The target was an anti-sigma factor antagonist from Micromonospora.

Target sequence: MQLPTPGEGSGRVVLAPVGDLDIATVPGLERTLDEALGRVGLLEIVVDLSAVTFLDSTAVAALLRGAAEAVGRGATLRLIDPQPVVSRVLRITAVGRLLGLPDDHGDRPPGVADPAPWRR

Starting nanobody, numbered sequentially along the chain: QVQLVESGGGLVQPGGSLRLSCAASGRTFSKSGMNWVRQPPGKGLEWVSGISADGILLTYADSVEGRFTIIRDNDKKMVYLQMTSLKTEDTAVYYCARTNPETGKLDYEGQGTQVTVSS

Predicted structure:
Amino acid sequence: MQLPTPGEGSGRVVLAPVGDLDIATVPGLERTLDEALGRVGLLEIVVDLSAVTFLDSTAVAALLRGAAEAVGRGATLRLIDPQPVVSRVLRITAVGRLLGLPDDHGDRPPGVADPAPWRR
Amino acid sequence: QVQLVESGGGLVQPGGSLRLSCAASGRTFSKSGMNWVRQPPGKGLEWVSGISADGILLTYADSVEGRFTIIRDNDKKMVYLQMTSLKTEDTAVYYCARTNPETGKLDYEGQGTQVTVSS
């Protein structure tokens, strides 16, 4: 009996990097993004930031490049579950809203959240 | 030679949770992508989820998205499938499989572990 092809029929891919995303680690992130972007039938890349402890401008640029590439292939890239320090960077740069994170509150203070029972 | 041993299956009610384990032995575990596949009663094999060698790239079949989480621990040579919100349709024998880096096909499945979701 033949085993199925890995990821066949799945339009969604999750990337779950761990630790700091900066100039030293971004090349690995870029390689993983390129792998995801090469999948046949790709519809969405979800980047799970829950284990990411730091995010610098090099990493932000890599995510934006990946998002632009995803659009060019008829797909999307979105971010989920950033830790507080990473969420602040994404809010300050306006990248969070562009890549699918909820706006902090538009025009009001933090503290109002739309929790997901399973993931953010 | 890579050996894969699945465990953690059992009988569970709909809506329940279960965590499957896959213990790898033998050659280099950390160099291979790992996957879960399943065989429902009377049906062919269905790919469920995959995780890259470094643990960063995760993929899920549409039918399990949001309910199952694949995890690997390269230090312990383990792969897990955390299953929640189980449905009767999830009843199957679950197998752990390595992604062949040359062909992209799955190989080295173990003996499997039975998951039965029933009232």

All structures and binding outcomes described here were computed, and none was measured.

The first variant carried T59Q, at a binder threonine that rested against the target's strand residue Val13. The edit was predicted to be helpful and became the running best. Gln59 kept that contact and added a hydrogen bond to target Arg39, probably thanks to its longer reach.

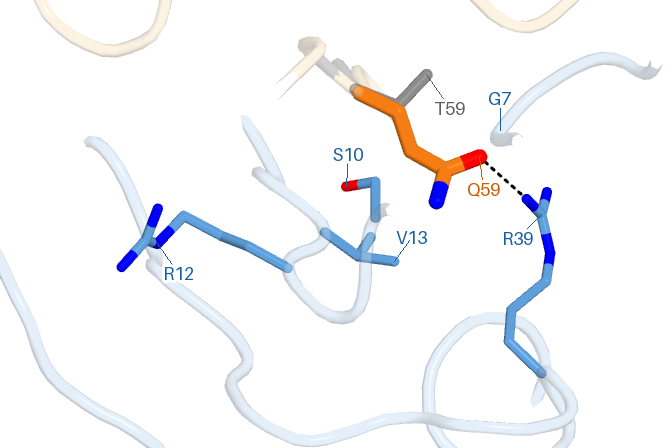
T59Q near target Val13 and Arg39, with the old side chain gray, the new one orange and target residues blue. These views use one predicted model apiece and draw its polar contacts as dashes; the description keeps to bonds found in a majority of the models.

L57E replaced a leucine lying among the target's Val13, Leu15, Glu35, Ala36 and Arg39. Predicted binding was far weaker, and no reliable complex emerged. The leucine covered a largely nonpolar patch between strand and helix, where burying a carboxylate was probably costly.

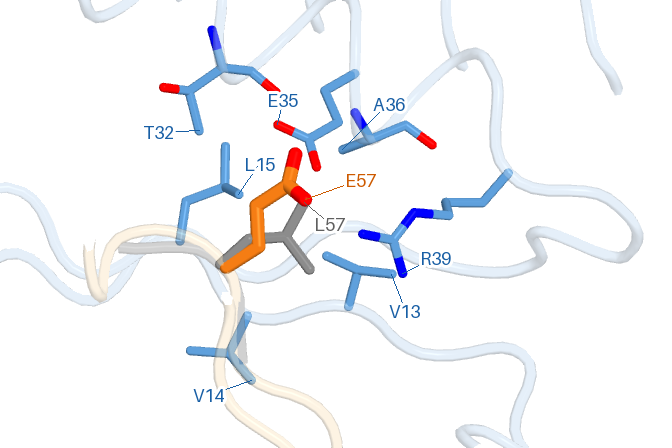
L57E overlaid on the earlier pose, near target Val13, Leu15 and Glu35.

N35V+L57G+T99E changed the same leucine along with binder Asn35 and Thr99, which only grazed target Pro6. The combination was computed to be highly unfavorable, leaving the binder's placement uncertain. Glycine would have removed the leucine's packing, although any of the edits could have contributed.

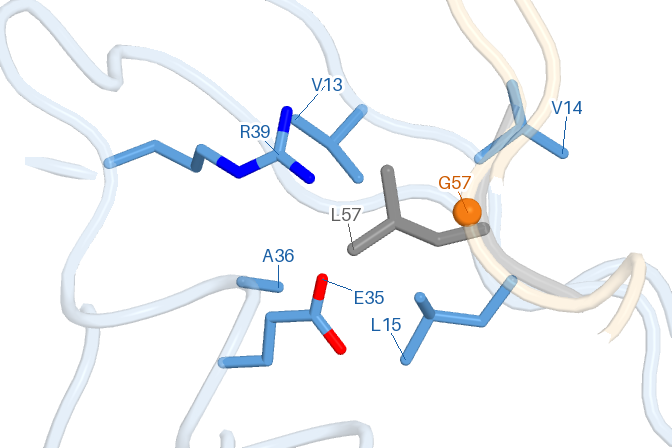
L57G overlaid on the earlier pose, near target Val13, Leu15 and Ala36.

L58W altered a residue whose backbone was hydrogen-bonded to that of target Val14. It was predicted to diminish binding sharply, and gave no dependable pose. Tryptophan can make the same backbone bond, so its bulk may have kept the chains from pairing.

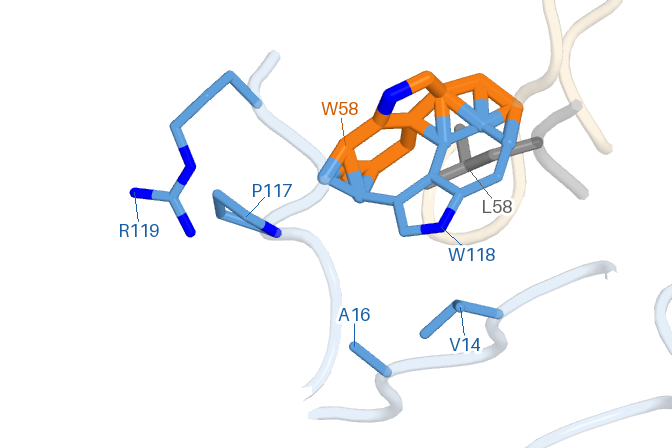
L58W near target Val14, Ala16 and Trp118.

L106G removed a side chain that lay against Leu3, Pro4 and Pro6 in the target's N-terminal loop. This was predicted to be very harmful. No convincing complex remained, suggesting that nonpolar contact with this loop helped anchor the binder, though glycine's flexibility may also have mattered.

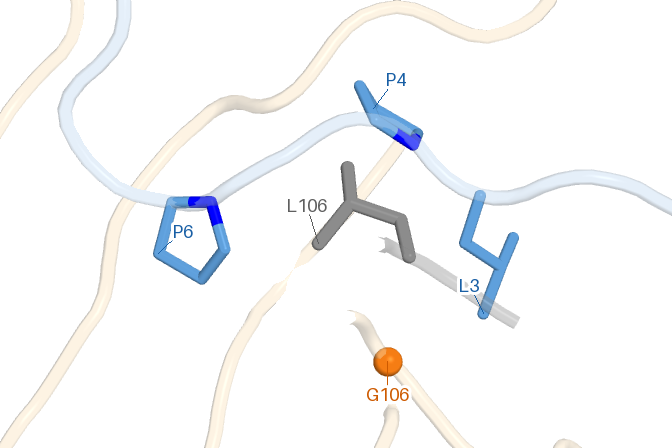
L106G near target Leu3, Pro4 and Pro6.

Q59F+L106G+D107I combined that truncation with edits to binder Gln59, the partner of target Val13 and Arg39, and binder Asp107, which brushed target Leu3. Predicted binding was much weaker, with no trustworthy pose. L106G alone had been enough for such a loss, so little could be learned about its companions.

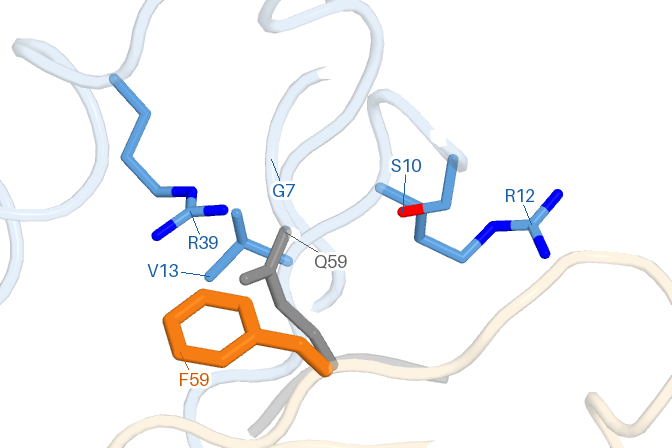
Q59F near target Ser10, Val13 and Arg39.

L57R put a positive charge in place of the leucine beside target Val13, Leu15 and Glu35. It was computed to be strongly unfavorable, and the binder could not be placed reliably. Any attraction to Glu35 apparently failed to make up for disturbing the nonpolar packing.

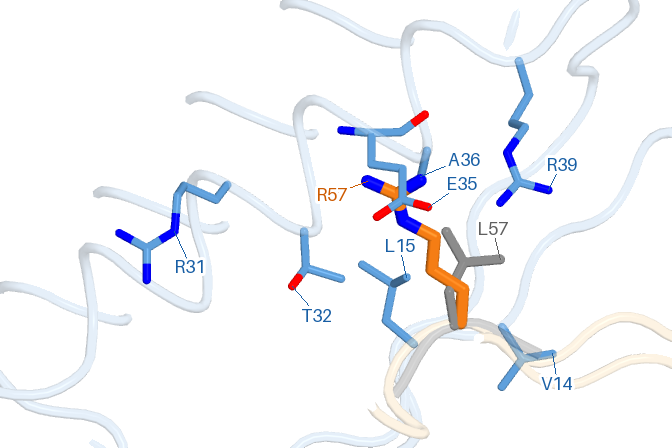
L57R overlaid on the earlier pose, near target Leu15, Glu35 and Arg39.

L57N exchanged that leucine, between the target's strand and helix, for a neutral amide of similar size. The edit was predicted to diminish binding greatly and left no settled pose. Charge therefore seemed not to be the whole problem: the site appeared to need a hydrophobic side chain.

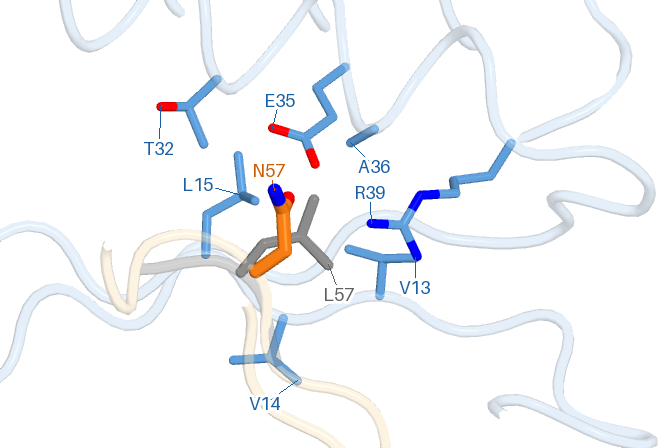
L57N overlaid on the earlier pose, near target Val13, Leu15 and Ala36.

L106N placed an amide where leucine had touched target Leu3, Pro4 and Pro6. Predicted binding was weaker. Asn106 still met Leu3 and hydrogen-bonded to the Pro4 backbone, but no longer packed against either proline. Binder Leu45 also lost target Leu3, while binder Trp47 traded target Gly7 for Thr5. The new bond probably did not repay the lost packing.

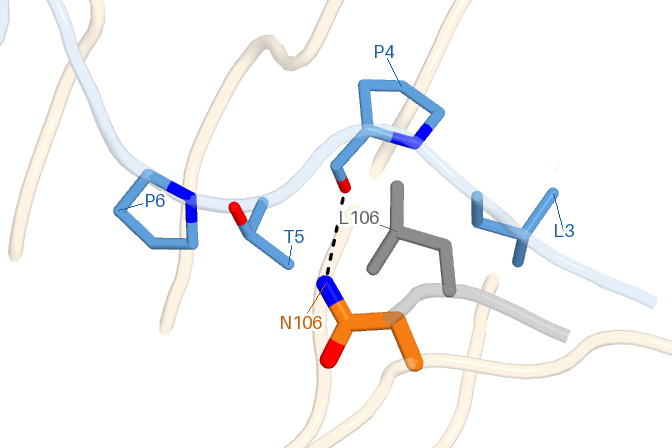
L106N near target Leu3, Pro4, Thr5 and Pro6.

In S52N+I56D+L58I, binder Ser52 had lacked a steady partner, Ile56 had touched target Ala16, Pro17 and Thr32, and Leu58 had paired with the target's Val14 backbone. The set was predicted to boost binding and joined T59Q in the running best. Asn52 hydrogen-bonded to target Glu35 and Asp56 to target Thr32, while the backbone bonds to Ala16 and Val14 persisted. These new links to the helix plausibly explained the gain, though neither was tested alone.

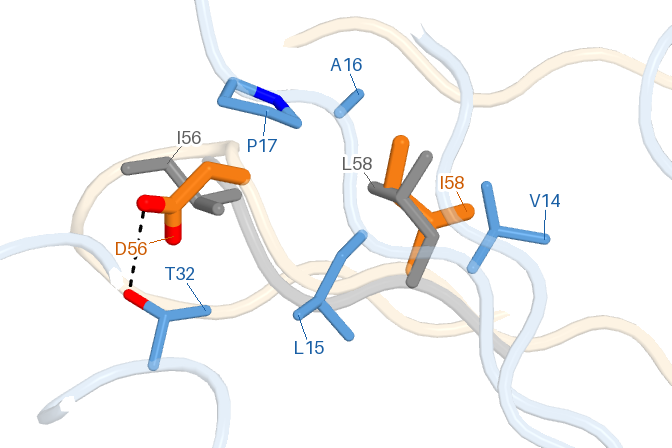
I56D+L58I near target Val14, Ala16 and Thr32.

Y108L replaced a tyrosine that leaned on target Met1 and Leu3. Computed to be favorable, it was carried forward. Leu108 touched only Leu3, and binder Gln59 gained a hydrogen bond to target Ser10. The smaller side chain may have fitted the target's N terminus more easily, but the contacts gave no clear explanation.

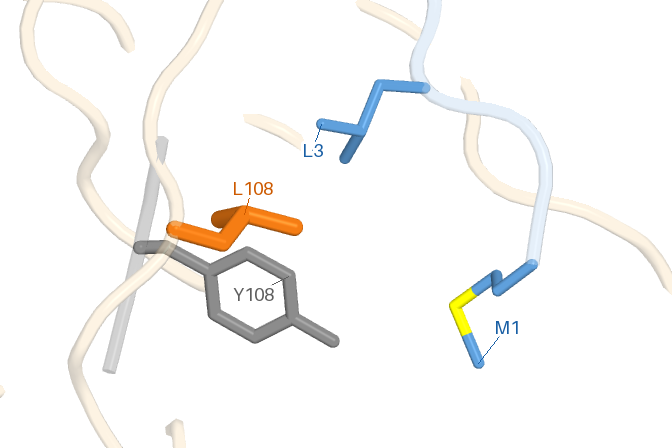
Y108L near target Met1 and Leu3.

I58L restored the original leucine where isoleucine had bonded, backbone to backbone, with target Val14. Predicted binding was stronger, making this the running best. The backbone bond remained and Gln59 lost its newly gained bond to target Ser10, so the contacts did not account for the result. Leucine's shape may simply have suited the site better.

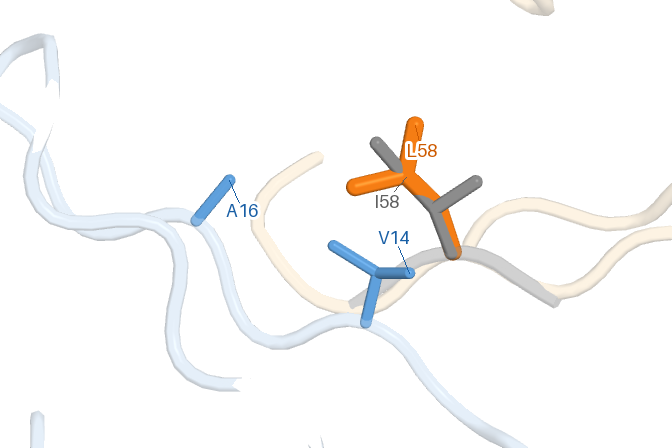
I58L near target Val14 and Ala16.

Q59D changed a glutamine that by then touched target Ser10 and Val13 and hydrogen-bonded to Arg39 and the backbones of Ser10 and Arg12. It was predicted to be harmful. Asp59 kept Val13 and formed a salt bridge with Arg39, but lost the backbone bonds. A shorter side chain with no hydrogen-bond donor probably could not sustain that network.

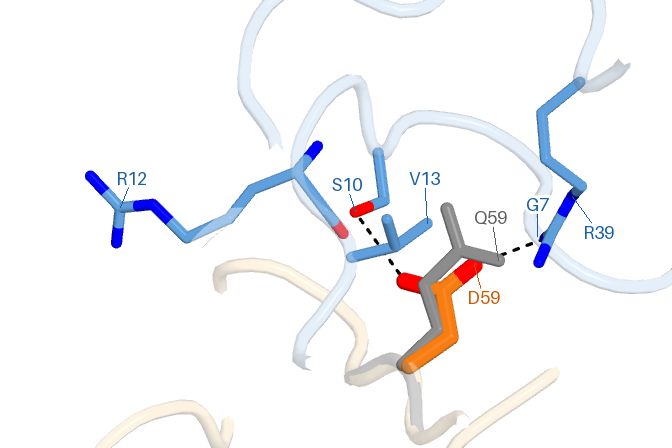
Q59D near target Ser10, Arg12, Val13 and Arg39.

L57D introduced a short acid where leucine contacted target Val13, Leu15, Thr32, Glu35 and Ala36. Predicted binding was far weaker, without a credible pose. Like the other polar replacements here, aspartate would have had to shed water while offering little nonpolar surface in return.

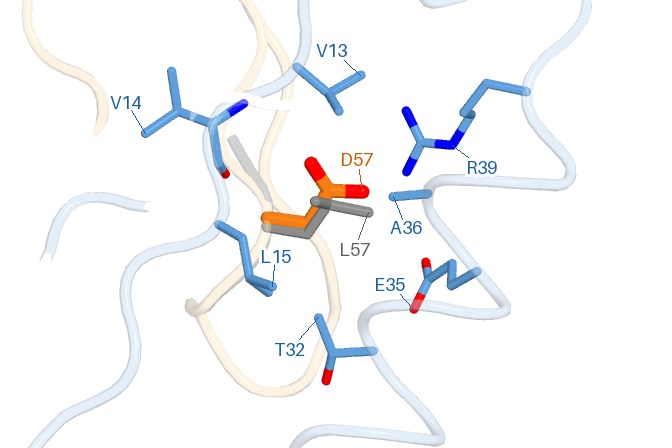
L57D overlaid on the earlier pose, near target Leu15, Thr32 and Glu35.

N35L altered a binder asparagine at the fringe of target Pro6. The edit was computed to be very unfavorable and yielded no well-defined complex. So slight a contact did not explain the loss; Asn35 may instead have supported the nanobody's own binding surface.

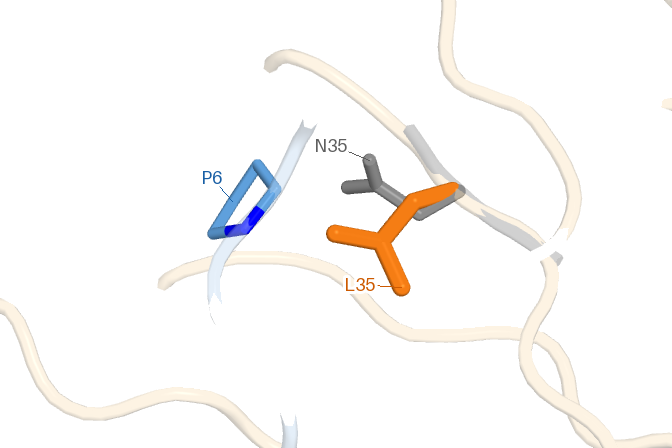
N35L overlaid on the earlier pose, near target Pro6.

N52K+L58N+T99W changed residues that had, respectively, bonded to target Glu35, paired with the Val14 backbone and skimmed Pro6. Together they were predicted to be severely harmful, and the pose was unresolved. A lost hydrogen bond, added polarity beside the strand or crowding near Pro6 could each have been responsible.

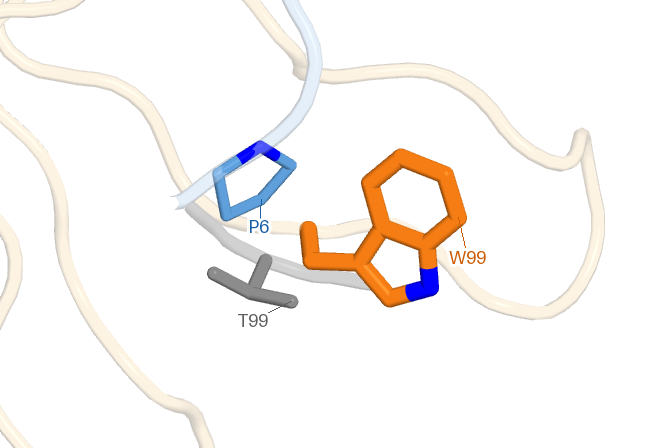
T99W overlaid on the earlier pose, near target Pro6.

D54N+D56L+Q59T involved binder Asp54, which had no steady contact, Asp56, bonded to target Thr32 and Ala16, and Gln59, bonded to target Ser10, Arg12 and Arg39. The variant was predicted to diminish binding. Asn54 picked up a hydrogen bond to Thr32, but Leu56 kept only the Ala16 backbone bond and Thr59 only its packing on target Val13. Given the first variant, losing the glutamine probably contributed.

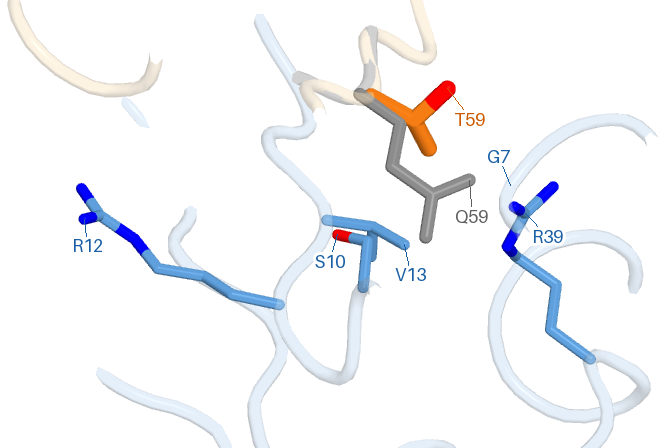
Q59T near target Ser10, Arg12, Val13 and Arg39.

L57T+L58I+L108V put beta-branched residues in place of the leucines that met the target's strand-helix patch, Val14 backbone and Leu3, respectively. Predicted binding was much weaker, and no reliable arrangement was found. Earlier variants made L57T the likeliest cause and also counted against Ile58, but the effects were not separated.

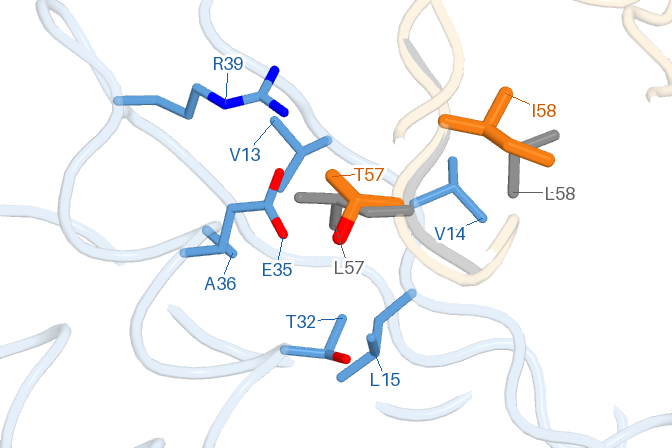
L57T+L58I overlaid on the earlier pose, near target Val13, Val14 and Leu15.

The best design overall was S52N+I56D+T59Q+Y108L, whose predicted binding was far stronger than that of the starting nanobody, with a confidently modelled interface.

Final sequence: QVQLVESGGGLVQPGGSLRLSCAASGRTFSKSGMNWVRQPPGKGLEWVSGINADGDLLQYADSVEGRFTIIRDNDKKMVYLQMTSLKTEDTAVYYCARTNPETGKLDLEGQGTQVTVSS

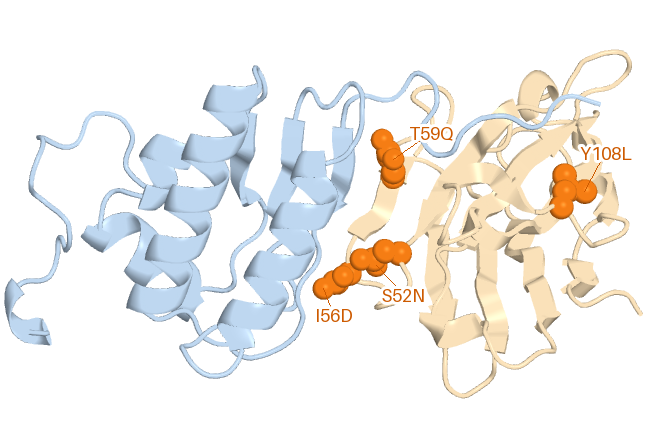
The final complex, with the target pale blue, the binder pale orange and the side chains changed from the start as orange spheres.

The predictions favored a binder that held both the target's strand-helix surface and its N-terminal loop. On the first, binder Leu57 supplied hydrophobic packing, flanked by backbone bonds from positions 56 and 58, with leucine preferred at 58. Polar side chains suited the rim: binder Gln59 reached target Ser10, Arg12 and Arg39, while binder Asn52 and Asp56, introduced together, bonded to the helix. The unedited binder Tyr60 and Glu65 added a backbone hydrogen bond to target Ser10 and a salt bridge to target Arg12.

At the N-terminal loop, the predictions favored leucines at binder positions 106 and 108, alongside the nonpolar Val37, Leu45 and Trp47. They argued against polar or charged residues at binder position 57, tryptophan at 58, shorter side chains at 59, glycine or asparagine at 106, and leucine in place of Asn35, however little that residue touched the target.